# Substitutions in a minibinder against shikimate kinase

The surface in question on this bacterial shikimate kinase is mostly helical, with charged side chains lying among aromatic and nonpolar ones. The binder is a 65-residue, two-helix miniprotein. All structures and binding effects here are computed, and none is measured.

Target sequence: MERSIALTGFMTAGKSSIGPQLAMRLGLAFTDLDEMLVQDEAASIGELFERYGEAGFRERESGLLRAVLDGPVCVLSTGGGIIHSEDNRRRLARASTVVWLDLRFETVRVRLREAGGGTRPLIRQLGPEGLRDLHYRRRPLYASCADLRIDADRAAPGRLARHIAAHLQRDASL

Starting binder: MIKLSKEEIIELYKILSRADDKLFKKKRKAIEKGASEEEIKEIVSKMDRVDFIFDILISLFKEIN

The predicted pose of the binder on its target:
């Protein structure tokens, strides 16, 4: 692979489940941007939002995105809000192959309920209807920088990872 | 050649997303009620057509970028 593979998608889309399996199939390292933020700051995502506010969190997120995309080729899992910044969308589109794990809101709602509710600051702040509206607004933004849209509602993470890897390897050989 | 603004493509995507969400909910309810394979296939067929249109909209974004 000549470029990093960036996984985008709303919360619960399966980026952290699919990403490592995709990286293994492609022979690439796996990087999770949210985990990098947590490790760099020794604080949870929720604590980072509390400490720095959304704007401060997004600035840090964008800085790490740039650093990862300037580094060795990898499979990168991004946070659900990575597409908030137009600059981030441009960087993703120009410096990586963007695989959007598309997820309908009904599936988000079910997965969040199964995970024991929202621990993320935005989930607590927005409530169910606010979260639905956020999903609606973000979906075209994911689309705007995507090279490949994957229906994440339909199959288990391992099957999706295999499907994505086959698609990317076919396009690279062309 | 179709020439749409970025804003127009975003609005089309939003409209289509609402239709897609309604189809997805309809599918889940049909499965829960034990609907026939034929009824479920009909809903899936509509969702597949919507997926095709999503792919077109993504292609239009790429032409603008």
């Amino acid at each position: 692979m000549e470029r990093s593979i960036a996984l985008t998608g709303f919360m619960t889309a399966g980026k952290s489940s699919i990403g490592p399996q995709l990286a293994m199939r492609l022979g690439l390292a796996f990087t999770d941007l949210d985990e990098m933020l947590v490790q760099d700051e020794a604080a949870s995502i929720g604590e980072l939002f509390e400490r720095y506010g959304e704007a401060g969190f997004r600035e840090r997120e964008s800085g790490l995105l740039r650093a990862v995309l300037d580094g060795p080729v990898c499979v990168l899992s991004t946070g659900g809000g990575i597409i908030h910044s137009e600059d981030n969308r441009r960087r993703l589109a120009r410096a990586s192959t963007v695989v959007w794990l598309d997820l309908r809101f009904e599936t988000v709602r079910v997965r969040l309920r199964e995970a024991g509710g929202g621990t993320r600051p935005l989930i607590r702040q927005l409530g169910p209807e606010g979260l639905r509206d956020l999903h609606y607004r973000r979906r075209p933004l994911y689309a705007s920088c995507a090279d490949l849209r994957i229906d994440a509602d339909r199959a288990a993470p391992g099957r999706l990872a295999r499907h994505i890897a086959a698609h990317l390897q076919r396009d690279a050989s062309l | 050649m179709i020439k749409l603004s970025k804003e127009e493509i975003i609005e089309l995507y939003k409209i289509l997303s609402r239709a897609d969400d309604k189809l997805f909910k309809k599918k889940r309810k049909a499965i829960e009620k034990g609907a026939s394979e034929e009824e479920i296939k009909e809903i899936v067929s509509k969702m597949d057509r919507v997926d095709f249109i999503f792919d077109i909209l993504i292609s239009l974004f790429k032409e603008i970028n």

Each mutant is built on the baseline, the best design so far, and compared with it. Substitutions always refer to the binder.

## 1. Phe24Gln

Phe24 lies in helix 1 and has no assignable contacts, because the starting design cannot be placed reliably on the target. With glutamine here, affinity is predicted to fall. The placement stays uncertain, so contacts cannot explain the loss.

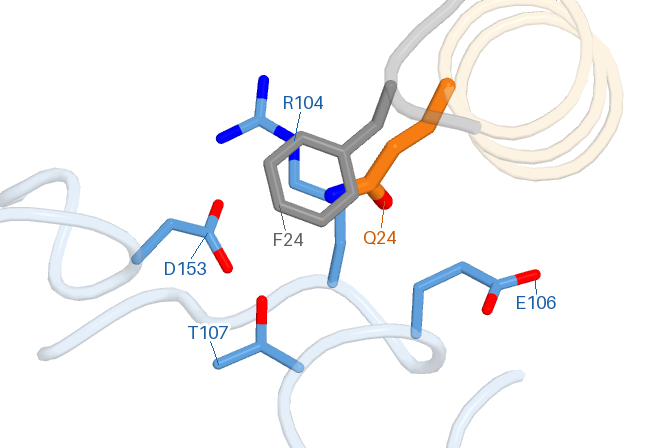
Phe24Gln near target Arg104, Glu106, Thr107 and Asp153, with the old side chain gray, the new one orange and target residues blue. In every panel, a dashed line is a polar contact in that particular model; a bond that most other predictions lack is treated as absent in the text.

## 2. Asp20Tyr

This substitution swaps a small helix 1 acid, with no known partner, for an aromatic ring. Against the baseline, the computed result is worse. Again, no dependable pose emerges.

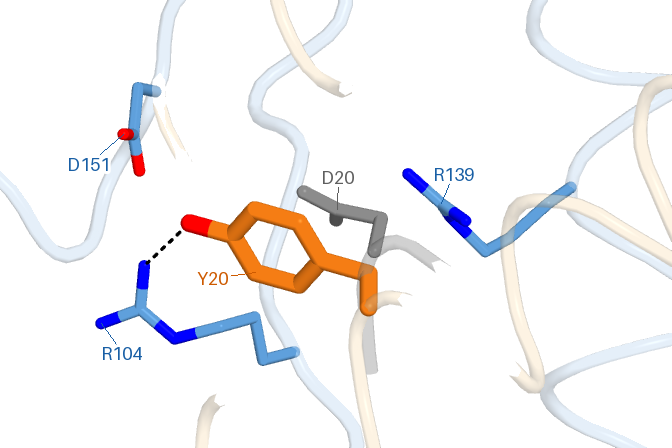
Asp20Tyr with target Arg104, Arg139 and Asp151.

## 3. Lys14Asp, Ser17Arg and Phe54Met

Two charge changes in helix 1 accompany the removal of a ring in helix 2, all at positions without established contacts. The target is expected to find this mutant a looser partner. It remains poorly placed, and the three effects cannot be separated.

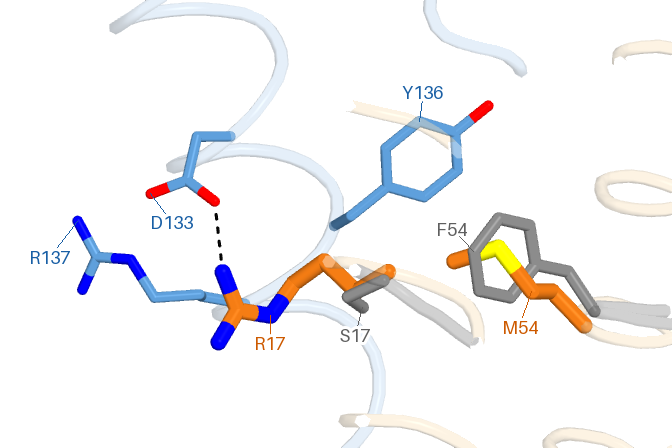
Ser17Arg and Phe54Met with target Asp133, Tyr136 and Arg137, the old binder overlaid on the new pose.

## 4. Asp51Arg

Here the charge is reversed at a helix 2 position whose partners are unknown. The mutant's predicted affinity sinks below the baseline's. With neither pose trustworthy, the cause is unclear.

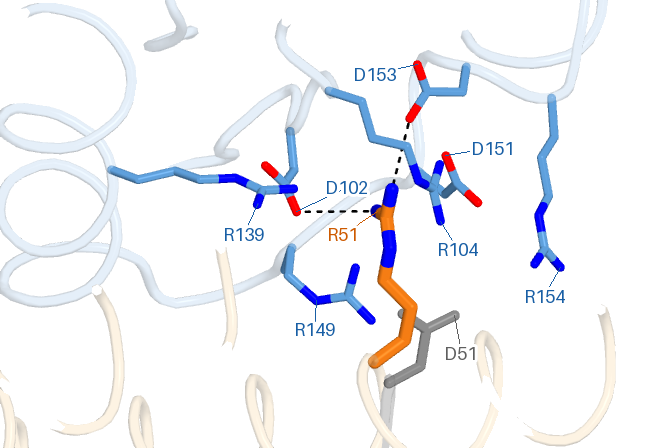
Asp51Arg with target Arg104, Arg139, Asp151 and neighbors.

## 5. Tyr13Phe, Asp20Asn and Asn65Gln

These conservative substitutions remove a hydroxyl and a charge from helix 1 and lengthen the terminal side chain, all without known partners. Should the binder carry all three, its modelled affinity drops. The binding mode stays unresolved, and no single change can be blamed.

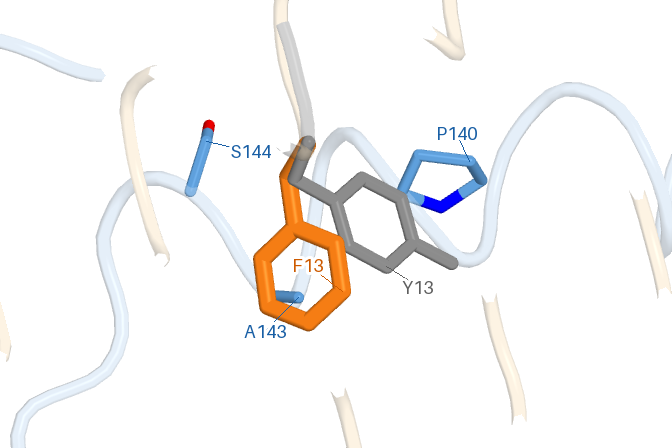
Tyr13Phe with target Pro140, Ala143 and Ser144, the old binder overlaid on the new pose.

## 6. Lys25Val

Valine replaces a long, positive helix 1 side chain in the still unplaced binder. The prediction comes out far better than the baseline, and Val25 is carried forward.

The binder now has a credible pose, yet Val25 makes no consistent contact with the target. The benefit may be indirect, perhaps from removing an awkward charge, but the contacts do not explain it.

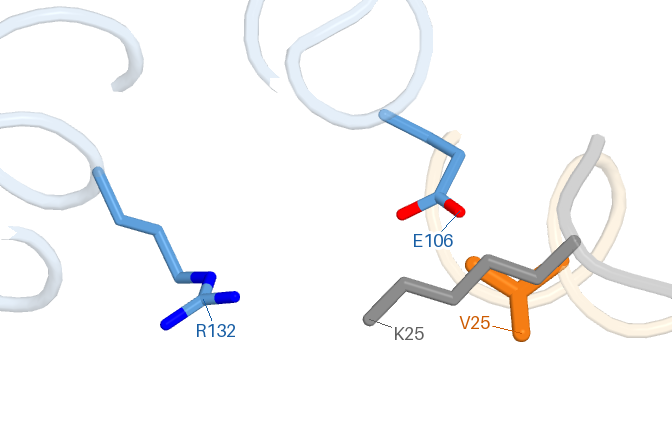
Lys25Val with target Glu106 and Arg132.

## 7. Lys62Ile

Lys62, in helix 2, rests against target Asp147 and hydrogen-bonds to its backbone. With isoleucine engineered in, the binder is predicted to be a far looser partner. The reliable pose disappears. Isoleucine's side chain cannot donate a hydrogen bond, and it probably lacks the reach this polar spot requires.

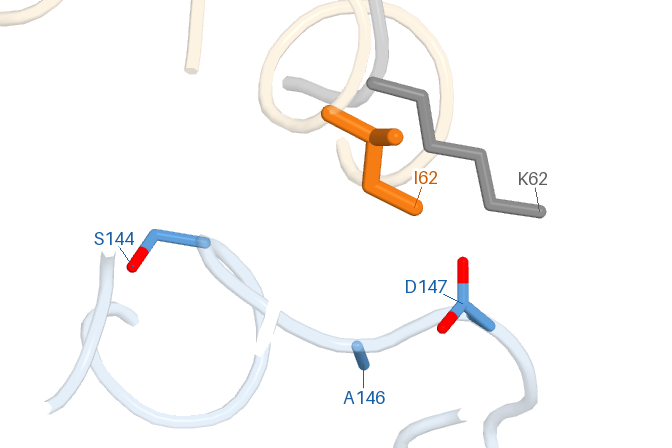
Lys62Ile with target Ser144, Ala146 and Asp147, the mutant overlaid on the earlier pose.

## 8. Asn65Glu

The terminal Asn65 hydrogen-bonds to the backbone of target Ser144. The glutamate mutant's computed affinity rises above the baseline's, so it becomes the new baseline.

Glu65 forms a salt bridge with target Arg89, which plausibly outweighs lying against the like-charged Glu86. The whole pose also shifts. Binder Ile10 moves from target Pro140 to Arg137, binder Tyr13 leaves Trp100 and Ala143 for Arg139, and binder Lys14 pairs with Asp133. Some of the gain may come from this rearrangement.

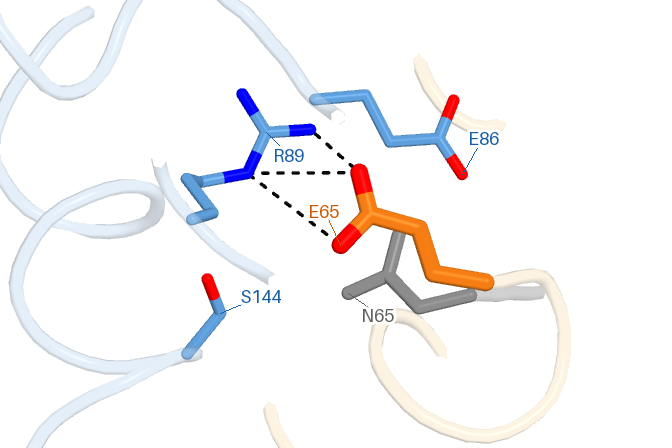
Asn65Glu with target Glu86, Arg89 and Ser144, the old binder overlaid on the new pose.

## 9. Phe61His

Phe61, in helix 2, packs against target Leu141 and Ser144. Should histidine take its place, predicted affinity falls sharply. The model can no longer settle on a pose. Histidine keeps a ring, but a smaller, more polar one, which likely suits the leucine poorly.

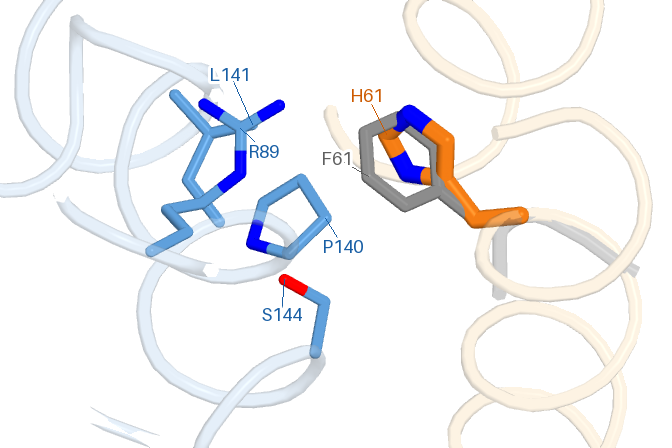
Phe61His with target Arg89, Pro140, Leu141 and Ser144, the mutant overlaid on the earlier pose.

## 10. Lys14Ala, Phe24Tyr and Asp51Glu

Binder Lys14 pairs with target Asp133 and leans on Tyr136. Binder Phe24 touches Arg104, Glu106 and Asp153, while Asp51 has no lasting partner. Compared with the baseline, the triple mutant is predicted to be better, and all three substitutions are kept.

Ala14 retains the Tyr136 contact without the salt bridge, Tyr24 touches only Arg104, and Glu51 stays unengaged. Elsewhere, binder Asp21 gains a salt bridge with Arg104, Ile10 regains Pro140 and Phe61 reaches Arg89, while Val25 loses a contact it had acquired with Glu106. Better overall seating may explain the gain, which cannot be assigned to any one substitution.

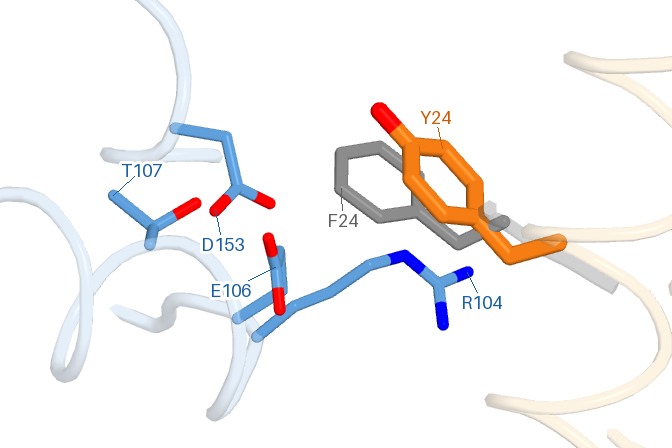
Phe24Tyr with target Arg104, Glu106, Thr107 and Asp153.

## 11. Phe61Asp

Phe61 now lies against target Arg89, Leu141 and Ser144. With aspartate there, the target is expected to find the binder a much looser partner. As with histidine, the pose becomes unreliable. Although an acid could in principle pair with Arg89, both results suggest that this site needs a large nonpolar side chain.

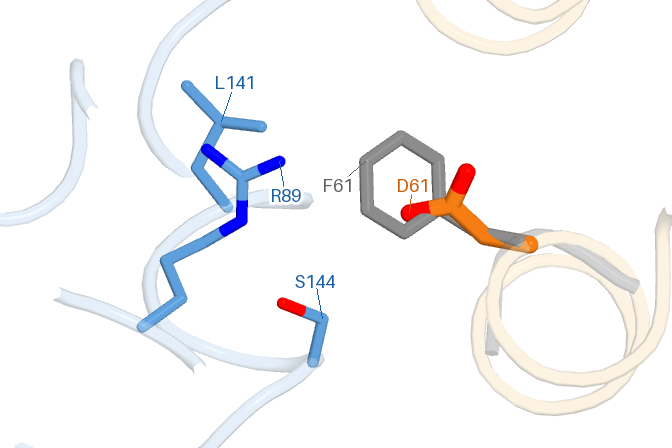
Phe61Asp with target Arg89, Leu141 and Ser144, the mutant overlaid on the earlier pose.

## 12. Arg18Glu, Asp21Asn and Ile31Glu

In helix 1, Arg18 pairs with target Glu129 but sits near the like-charged Arg132. Asp21 pairs with target Arg104 and hydrogen-bonds to Tyr136, which both residues pack against. Ile31 has no steady partner. The mutant's predicted affinity stays about level, and the baseline stands.

Glu18 keeps only the Tyr136 contact, Asn21 switches to hydrogen bonds with the backbone of target Phe105 and Glu106, and Glu31 remains unengaged. Binder Ser17 and Tyr24 gain contacts while Glu11 and Phe61 lose some. These changes, along with relief of the repulsion from Arg132, may roughly cancel.

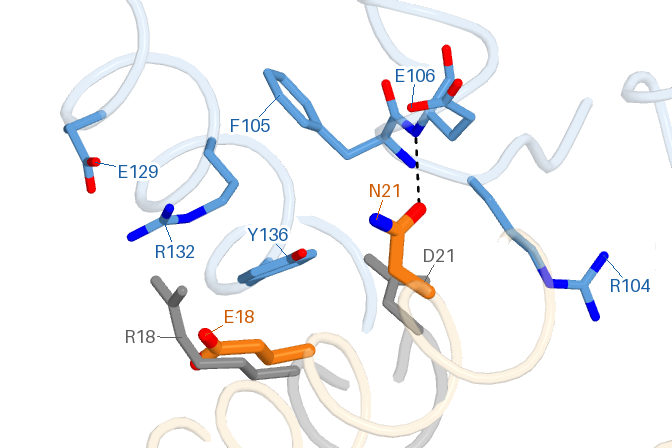
Asp21Asn and Arg18Glu with target Arg104, Phe105, Glu106, Glu129, Arg132 and Tyr136.

## 13. Glu65Asn

This reversion removes the acid that pairs with target Arg89 beside Glu86. Should the binder carry asparagine again, its computed affinity declines. Asn65 finds no stable partner, and binder Arg18 loses Glu129, although Ser17 gains a hydrogen bond to Arg139. Glutamate is thus preferred in two backgrounds, which supports a role for the Arg89 salt bridge.

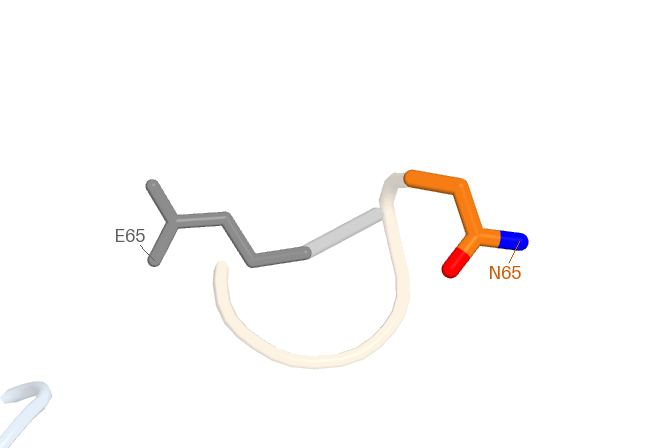
Glu65Asn, the old binder overlaid on the new pose, with no target residue near enough to draw.

## 14. Phe54Gln

Phe54, in helix 2, only grazes target Arg139. The glutamine mutant is predicted to be roughly equivalent to the baseline and is not kept. Gln54 brushes the same arginine, binder Arg18 trades Glu129 for Asp133, Glu11 loses Arg137, and Ser17 bonds to Arg139. Unlike Phe61, this ring apparently contributes little to the interface.

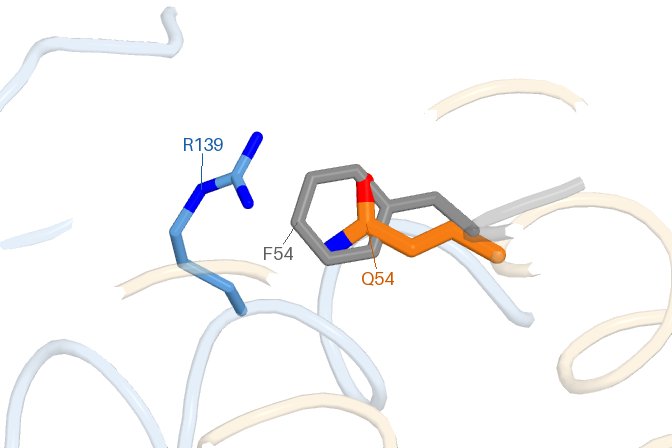
Phe54Gln with target Arg139.

## 15. Lys41Gln

Lys41, in helix 2, makes no regular contact with the target. With glutamine engineered in, the binder is expected to be an essentially unchanged partner, so the baseline remains. Gln41 is equally unengaged. Binder Glu7 and Glu11 lose their salt bridges with target Arg137, suggesting that those pairings matter little.

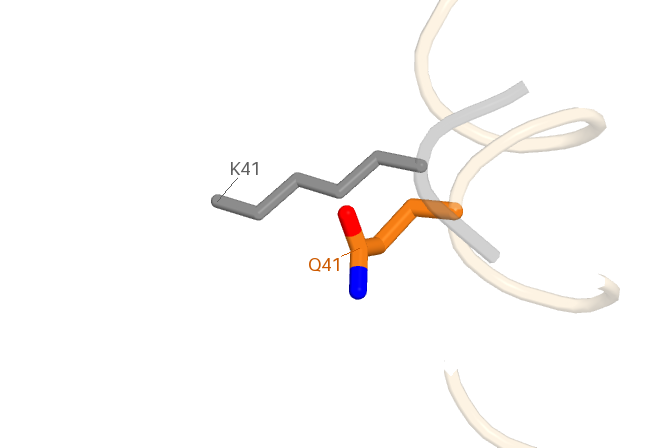
Lys41Gln, with no target residue near enough to draw.

## 16. Ser5Thr, Ala14Lys and Tyr24Gly

Ser5 sits in a loop without a steady partner, Ala14 packs against target Tyr136, and Tyr24 lies on target Arg104. This mutant's predicted affinity sinks far below the baseline's.

Thr5 stays unengaged, and Lys14 recovers its salt bridge with Asp133. Gly24 hardly reaches Arg104, and binder Asp21 loses its pairing with that arginine. Glycine is a plausible cause, since it removes the ring and tends to destabilize helices, but its effect is not isolated.

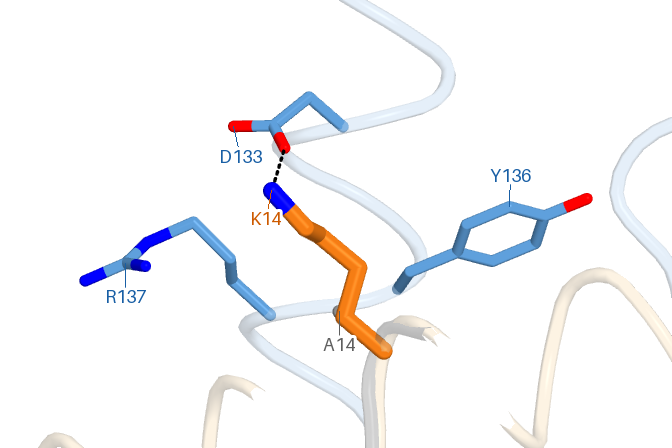
Ala14Lys with target Asp133, Tyr136 and Arg137.

## What this target wants from a binder

The best design is mutant 10, carrying Lys14Ala, Phe24Tyr, Lys25Val, Asp51Glu and Asn65Glu. It has a confidently modelled interface and is predicted to bind far better than the start.

Final binder: MIKLSKEEIIELYAILSRADDKLYVKKRKAIEKGASEEEIKEIVSKMDRVEFIFDILISLFKEIE

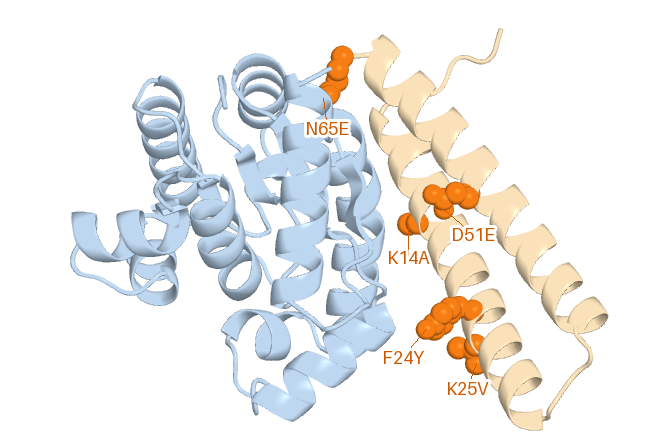
The final complex, with the target pale blue, the binder pale orange and side chains that differ from the start as orange spheres.

At the binder's C-terminal end, the predictions favor a large nonpolar ring at 61 against target Leu141, lysine over isoleucine at 62 beside Ser144, and glutamate at 65 to meet Arg89. Nearby, binder Ile58 covers Pro140 and Ala143.

Along helix 1, they favor valine over lysine at 25, for reasons that remain unclear. In the best model, binder Ile10 and Tyr13 pack around target Pro140, while Ala14, Ser17, Arg18 and Asp21 surround Tyr136. Target Arg104 is met by acids at 20 and 21 and a ring at 24. The evidence for these individual side chains is less direct, and the charges at 18 and 21 appear negotiable when changed together.

Positions 41 and 54 tolerate glutamine. The predictions argue against small or polar replacements at 61, losing the acid at 65 and, more tentatively, glycine at 24.